# A minibinder against an invasion associated locus B family protein

The target was an invasion associated locus B family protein from Xanthobacter.

Target sequence: MLRPALAVATLLALAAPAAAQQKMIWHMQEYDDSAALVFGVPETEEVTIFFLCKPGTPGLTVQSVIGSKGLEKDADTRLILTAGSIKKSFAGKGIPNEESGSVDVEAPAQLADLKALAKAGGTLTIEVKGAKRGVSLSGIAPVAAKFEAACAKPKS

Starting binder sequence: VSEEVVRESLERITRSPFARSSSSEFRFALRLLKVLLRVGGEFTEEEIDEIAERAFRLFEREYLQ

Backbone model:
């Protein structure tokens, strides 16, 4: 009766954050004739929003995977991006996402709009037809600078 | 859609070594390709989807074994 219990069942809370596998960050990808500024899990297809340019071509395209049951393929819709006091509205269209069964939004955009949102910082709120989702703008500044430099290259 | 168009479209993204690193990176690159094709204005949405699907099958055959 002198054995202190092996009952140190110290359930150390394994506080491994669920985000360790699926952490989304701002990063960029560069291709032969395009560059993308992406919020998603690097090296994967898990992407919430991205901006795309063709070097030597003015303007950007933005695509958000914030889907809504009320958004139909090819429907005209507004993509609304808000950061701090900056609110930008983009005339977009519904694009079917066969993998998720949702409808994504794609719209023309301008580099100036992206720069204003990134400068505001904080949380980027993505809104489509009243459905809203927030993503952190943390870390965007250096990545957005790289993206701008890639977009400014002469067309090849 | 001709095979030449499909192969040219595949090459637009696979010349980047990032797109060839994994199936998941290639799937994202295909989403970017579809945006590029829409902006280009030469293809219908149905043709764009066909190009992307056929490009993926070529990628699987030639890169993923």
């Amino acid at each position: 009766m002198l054995r202190p219990a092996l009952a140190v069942a110290t359930l150390l809370a394994l506080a491994a954050p669920a985000a360790a596998q699926q952490k989304m960050i701002w990063h960029m990808q560069e291709y032969d004739d395009s560059a993308a500024l992406v919020f998603g899990v690097p090296e994967t297809e898990e992407v919430t929003i991205f901006f795309l340019c063709k070097p030597g071509t003015p303007g950007l395209t933005v695509q958000s995977v914030i889907g809504s049951k009320g958004l139909e393929k090819d429907a005209d819709t507004r993509l609304i991006l808000t950061a701090g006091s900056i609110k930008k509205s983009f005339a977009g269209k519904g694009i079917p996402n066969e993998e998720s069964g949702s409808v994504d939004v794609e719209a023309p955009a301008q580099l100036a709009d992206l720069k204003a949102l990134a400068k505001a910082g904080g949380t980027l709120t993505i809104e489509v037809k009243g459905a809203k989702r927030g993503v952190s703008l943390s870390g965007i500044a250096p990545v957005a600078a790289k993206f701008e430099a890639a977009c400014a290259k002469p067309k090849s | 859609v001709s095979e030449e168009v499909v192969r040219e479209s595949l090459e637009r993204i696979t010349r980047s070594p990032f797109a060839r690193s994994s199936s998941s990176e290639f799937r994202f690159a295909l989403r970017l390709l579809k945006v590029l094709l829409r902006v280009g204005g030469e293809f219908t949405e149905e043709e764009i989807d066909e190009i992307a699907e056929r490009a993926f099958r070529l990628f699987e055959r030639e890169y993923l074994q």

All structures and effects on binding described here were computed from models of the complex, and none was measured.

## The first helix and the target's D33 loop

The first design carried R12A, removing a binder arginine that formed a salt bridge with target D33 but lay near the like charge of target K54. Computed binding was about the same, so the starting binder remained the parent sequence, the one to which the next edit was applied. The alanine made no steady contact. Losing an attraction and a repulsion together may have left little net change.

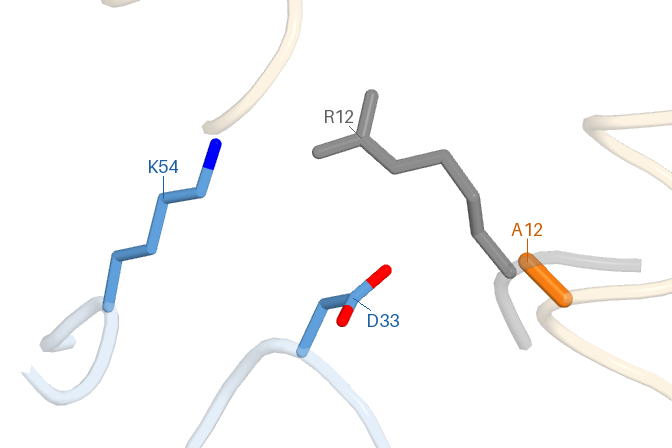
R12A beside target D33 and K54, with the old side chain in gray, the new one in orange and target residues in blue. Throughout, dashed lines are the polar contacts of just the one model drawn; the text follows the consensus of the predictions, so the two can differ.

## The third helix against the target's strands

R31G replaced an arginine in the binder's third helix that hydrogen-bonded to target Q63. The edit was predicted to impair binding severely and was dropped. Glycine had no lasting contact, and binder S24 and R27 lost their polar links to target E45. Both the missing side chain and glycine's tendency to loosen a helix could have contributed.

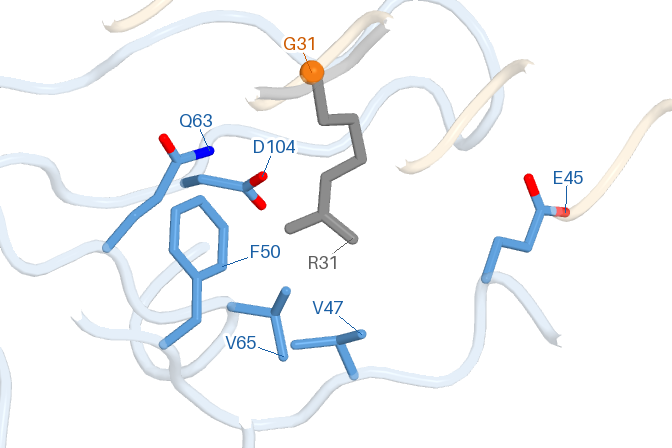
R31G with target E45, V47, F50, Q63, V65 and D104.

Binder A29 rested against target Y31, and A29I enlarged it. By the model, this design was about as likely to bind as the parent sequence, which stayed in place. Isoleucine only grazed Y31, and binder S16 lost its contact with that ring, although small gains appeared elsewhere. The added carbons apparently found little to cover.

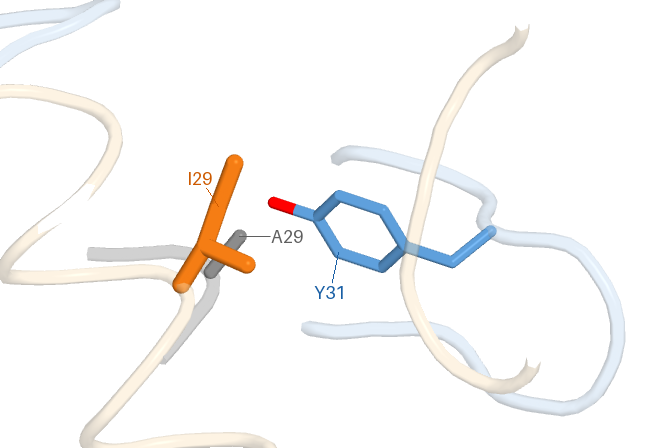
A29I next to target Y31.

R31L exchanged the binder's hydrogen-bond partner for target Q63 for a nonpolar, helix-friendly leucine. Computed binding went down sharply, and the edit was discarded. The model could not place the binder with confidence, so no new contacts could be read. Since leucine suits a helix, the result suggested that this position needed arginine's reach or polar tip as well as a stable backbone.

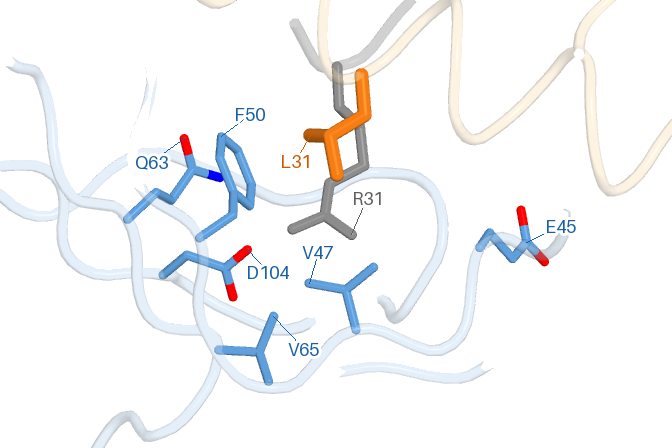
R31L among target residues including F50, Q63 and D104.

With R31E, the same arginine facing target Q63 gave way to an opposite charge. This design was far less likely to bind, by the model, and R31 stayed. No reliable arrangement of the complex emerged. Nearby target E45, E99 and D104 could have repelled glutamate, and a preference for positive charge here would also fit the glycine and leucine results.

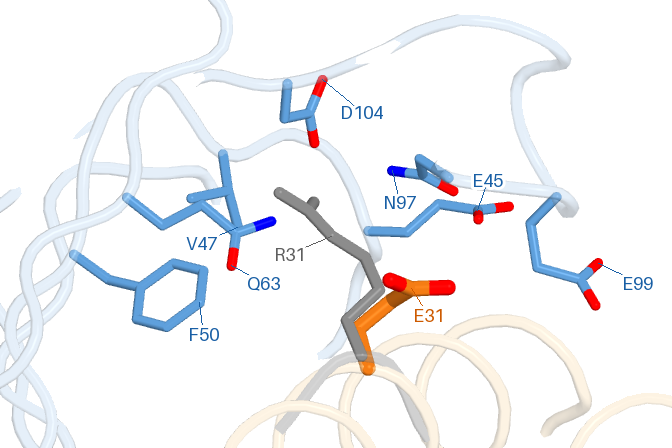
R31E with target residues including E45, Q63, E99 and D104.

L32M altered a binder leucine seated among target Y31, A36, F50 and L52. It was predicted to impair binding and was not kept. Methionine touched Y31, F50 and L52 but missed A36, while binder F28 lost contact with target F50. A flexible, unbranched chain probably filled this hydrophobic patch less snugly.

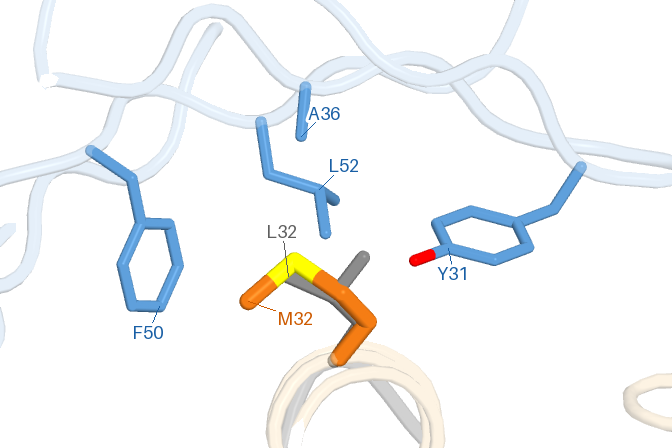
L32M against target Y31, A36, F50 and L52.

A29V put a small branched side chain where the binder's alanine met target Y31. Computed binding hardly moved, and the parent sequence was retained. Valine kept the Y31 contact, and binder S24 added a hydrogen bond from its backbone to that of target E45. As with isoleucine, modest extra bulk seemed to be tolerated without benefit.

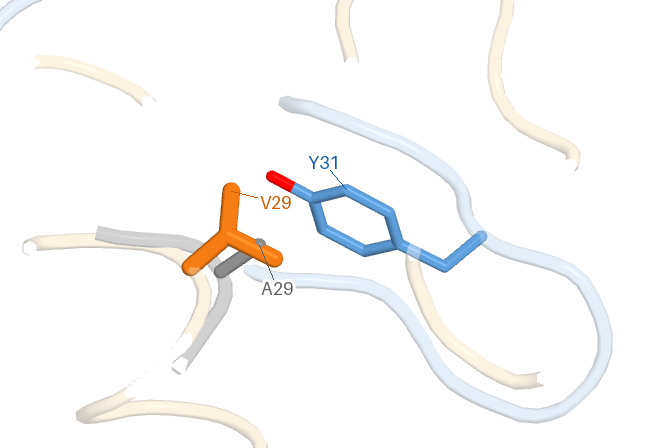
A29V beside target Y31.

Binder F28 lay across target V38, E45, V47 and F50, and F28M replaced its ring with a flexible chain. The edit was predicted to improve binding, and this design became the parent sequence. Methionine held on to V38, E45 and V47, while binder R31 took up contact with target F50 and lost its hydrogen bond to Q63. The slimmer residue may have let the helix settle more comfortably. That hydrogen bond alone seemed unlikely to account for the importance of R31.

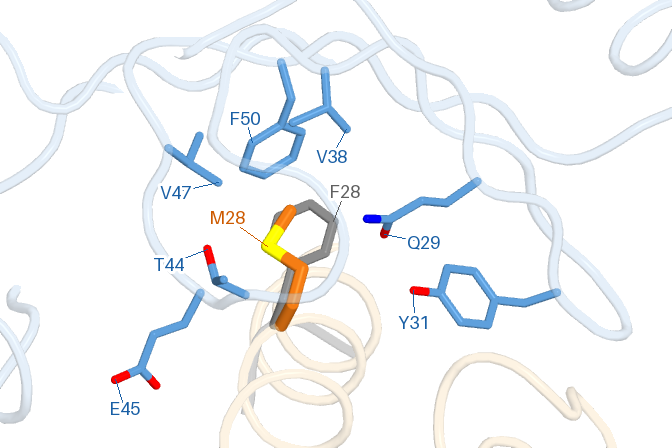
F28M with target residues including V38, E45, V47 and F50.

## The second helix and the start of the third

In the new parent sequence, F18 of the binder's second helix leaned on target E43, and F18Q made it polar. Computed binding went up, so the edit was carried forward with F28M. Glutamine merely brushed target Q29, which did little to explain the gain. An amide may simply have suited these polar surroundings better than a hydrophobic ring.

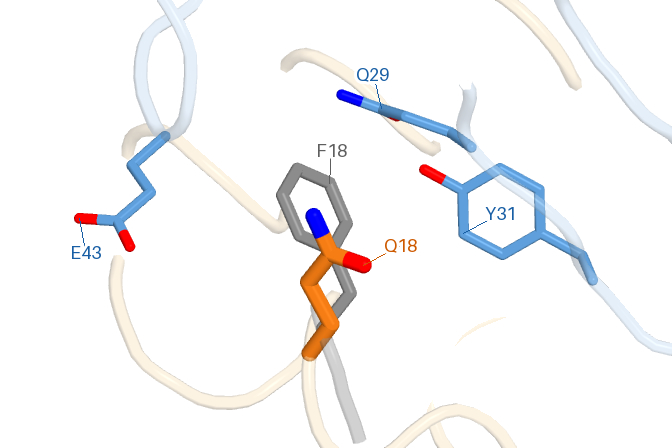
F18Q near target Q29, Y31 and E43.

S23A removed a hydroxyl near the start of the binder's third helix, where serine had no steady contact with the target. The model found binding essentially unchanged, and the edit was left out. Alanine likewise touched nothing consistently, in keeping with a position outside the interface, although binder R15 stopped packing against target D32.

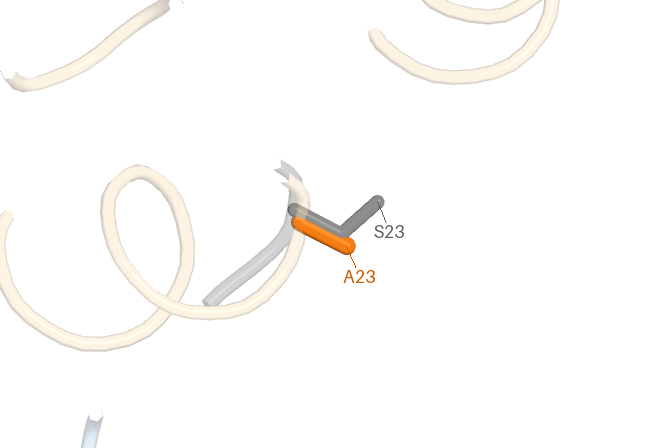
S23A, with no target residue near enough to be drawn.

## The hydrophobic patch and its acidic borders

V35K introduced a charge at a binder valine that nestled against target F50, L52, T61 and E106. Computed binding fell steeply, and valine was retained. The binder had no dependable placement in the prediction. Although E106 offered a possible salt bridge, the cost of putting a long, charged chain against F50 and L52 probably outweighed it.

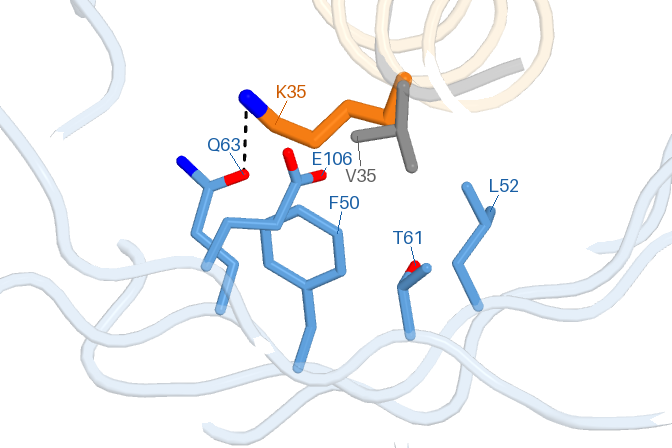
V35K with target F50, L52, T61, Q63 and E106.

Binder E25 touched target E43 despite their shared negative charge, and E25A removed its carboxylate. The design was about as likely to bind as before, by the model, so the parent sequence stood. Alanine still touched E43, binder S24 gained hydrogen bonds to the backbone of target E45, and binder M28 reached target T44, while R15 of the binder lost its packing against target D32. The repulsion may have cost little beside a loop open to water.

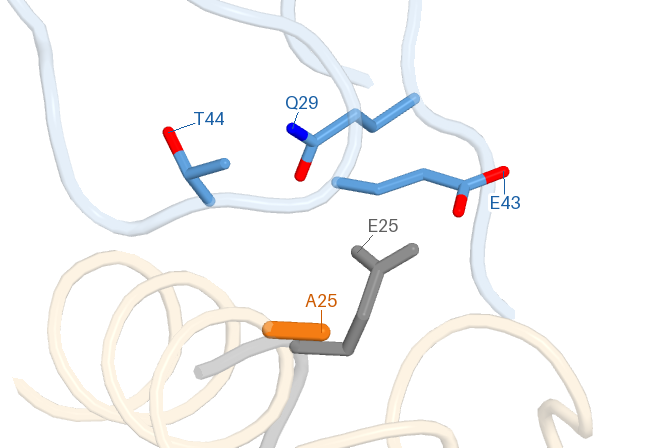
E25A beside target Q29, E43 and T44.

L32W placed a tryptophan where the binder's leucine contacted target Y31, A36, F50 and L52. It was predicted to impair binding greatly and was set aside. The indole kept those partners and extended to target Q29 and V38, but binder E25, M28 and L36 lost contact with target E43, V38 and S34, respectively. The fused rings may have been too large, gaining surface at their neighbours' expense.

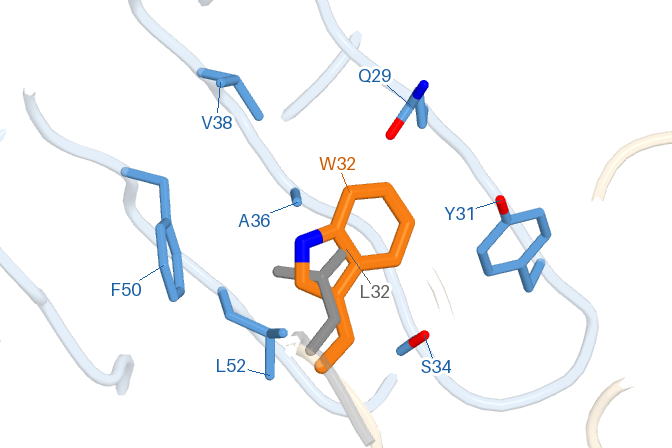
L32W among target Q29, Y31, S34, A36, V38, F50 and L52.

In the binder's first helix, R15Y replaced an arginine that lay against target D32 and formed a salt bridge with it. The model rated this design less likely to bind, and R15 was kept. Tyrosine settled against target Y31 instead, and binder S16 and A29 lost their contacts with that ring. The missing charge pair, competition for Y31, or both could have been responsible.

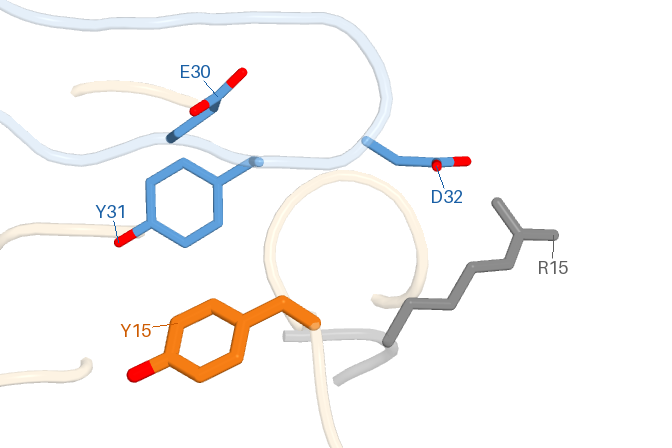
R15Y with target E30, Y31 and D32.

V35Y brought an aromatic ring to the binder position bounded by target F50, L52, T61 and E106. A large drop in computed binding followed, and the parent sequence was unchanged. The model gave no trustworthy bound arrangement. Tyrosine and lysine are both longer than valine and polar at the tip, so the site appeared to need something compact and nonpolar.

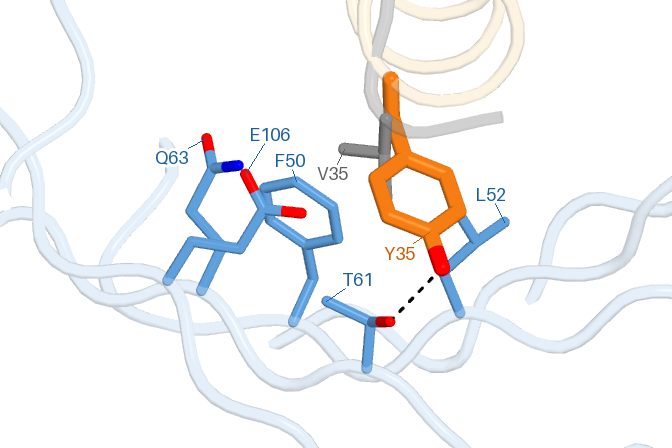
V35Y against target F50, L52, T61, Q63 and E106.

One helical turn further along, binder R38 lay against target I95 and E106 and formed a salt bridge with the latter. R38V shortened it and removed the charge. By the model, the design was much less likely to bind, and it was not pursued. The complex was too uncertain to assign contacts. Valine presumably supplied neither the reach to I95 nor a partner for the acid.

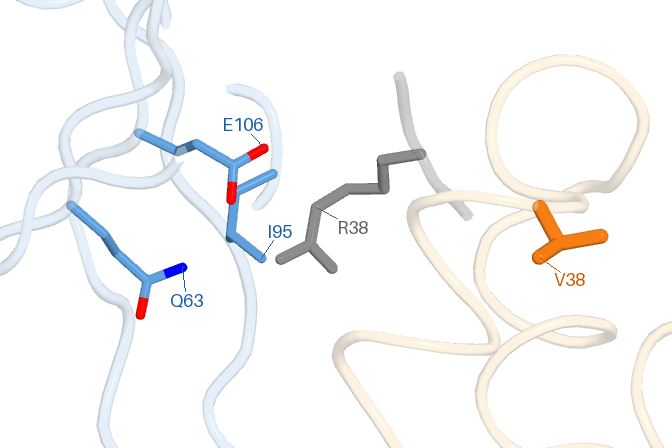
R38V, laid onto the parent sequence's pose, with target Q63, I95 and E106.

L32F set a phenyl ring in place of the binder leucine surrounded by target Y31, A36, F50 and L52. The edit was predicted to improve binding and joined F18Q/F28M in the parent sequence. Phenylalanine kept the same partners, although binder S16 lost contact with target Y31 and binder M28 with target V38. A single rigid ring probably filled the space by the target's aromatics better than leucine or methionine, without the bulk of tryptophan.

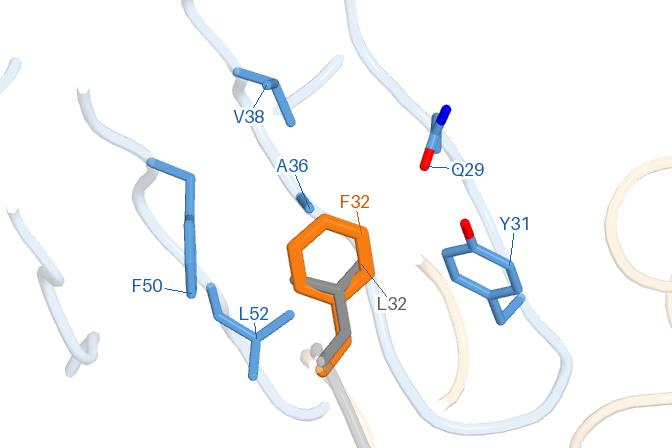
L32F among target Q29, Y31, A36, V38, F50 and L52.

A29Y swapped the binder alanine resting on target Y31 for a tyrosine. Computed binding went down heavily, and the edit was rejected. The new ring touched target Q29 as well as Y31, but binder A19, S24 and R31 lost their respective links to target Y31, T44 and Q63, even as S24 gained hydrogen bonds to the backbone of target E45. A position that had accepted valine and isoleucine in the starting binder apparently could not take this ring without disturbing its surroundings.

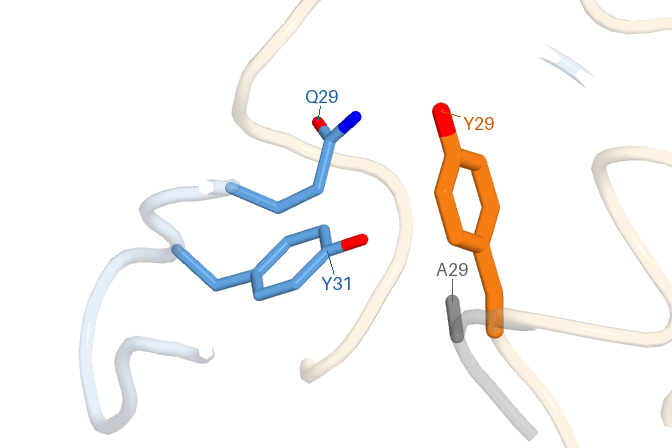
A29Y beside target Q29 and Y31.

## The interface as a whole

The best design carried F18Q/F28M/L32F. By the model, it was far more likely to bind than the starting binder, and its interface was predicted with confidence.

Final binder sequence: VSEEVVRESLERITRSPQARSSSSEFRMALRFLKVLLRVGGEFTEEEIDEIAERAFRLFEREYLQ

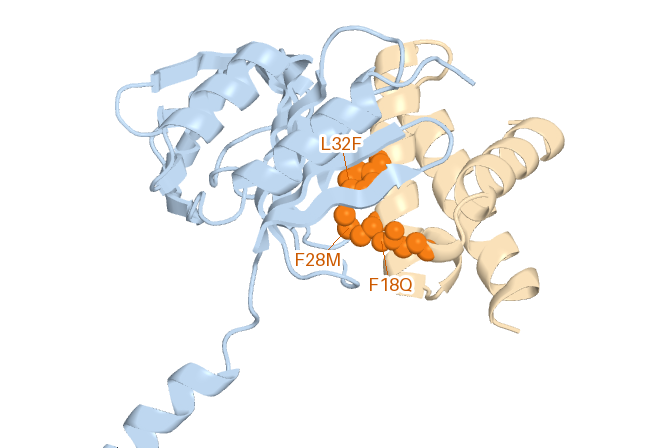
The final complex, with the target in pale blue, the binder in pale orange and the side chains changed by F18Q/F28M/L32F as orange spheres.

The predictions favored a helix presenting closely sized nonpolar side chains to the target's strands around Y31, A36, V47, F50 and L52. Among the binder residues tried, methionine did best at 28, phenylalanine at 32 and valine at 35, while 29 accepted alanine, valine or isoleucine.

Around that core, they favored arginines facing the target's acids. In the final model, binder R15 paired with target D32 and binder R38 with target E106, while binder R31 combined a salt bridge to target D104 with a hydrogen bond to Q63 and packing against F50. At the binder's margins, glutamine was preferred to phenylalanine at 18, and alanine at 12, 23 or 25 made little difference.

The predictions argued against replacing the binder's arginines at 15, 31 and 38, against methionine or tryptophan at 32, and against tyrosine at 29 or long, polar-tipped side chains at 35. They favored residues that fitted the hydrophobic patch over larger ones that merely touched more of it.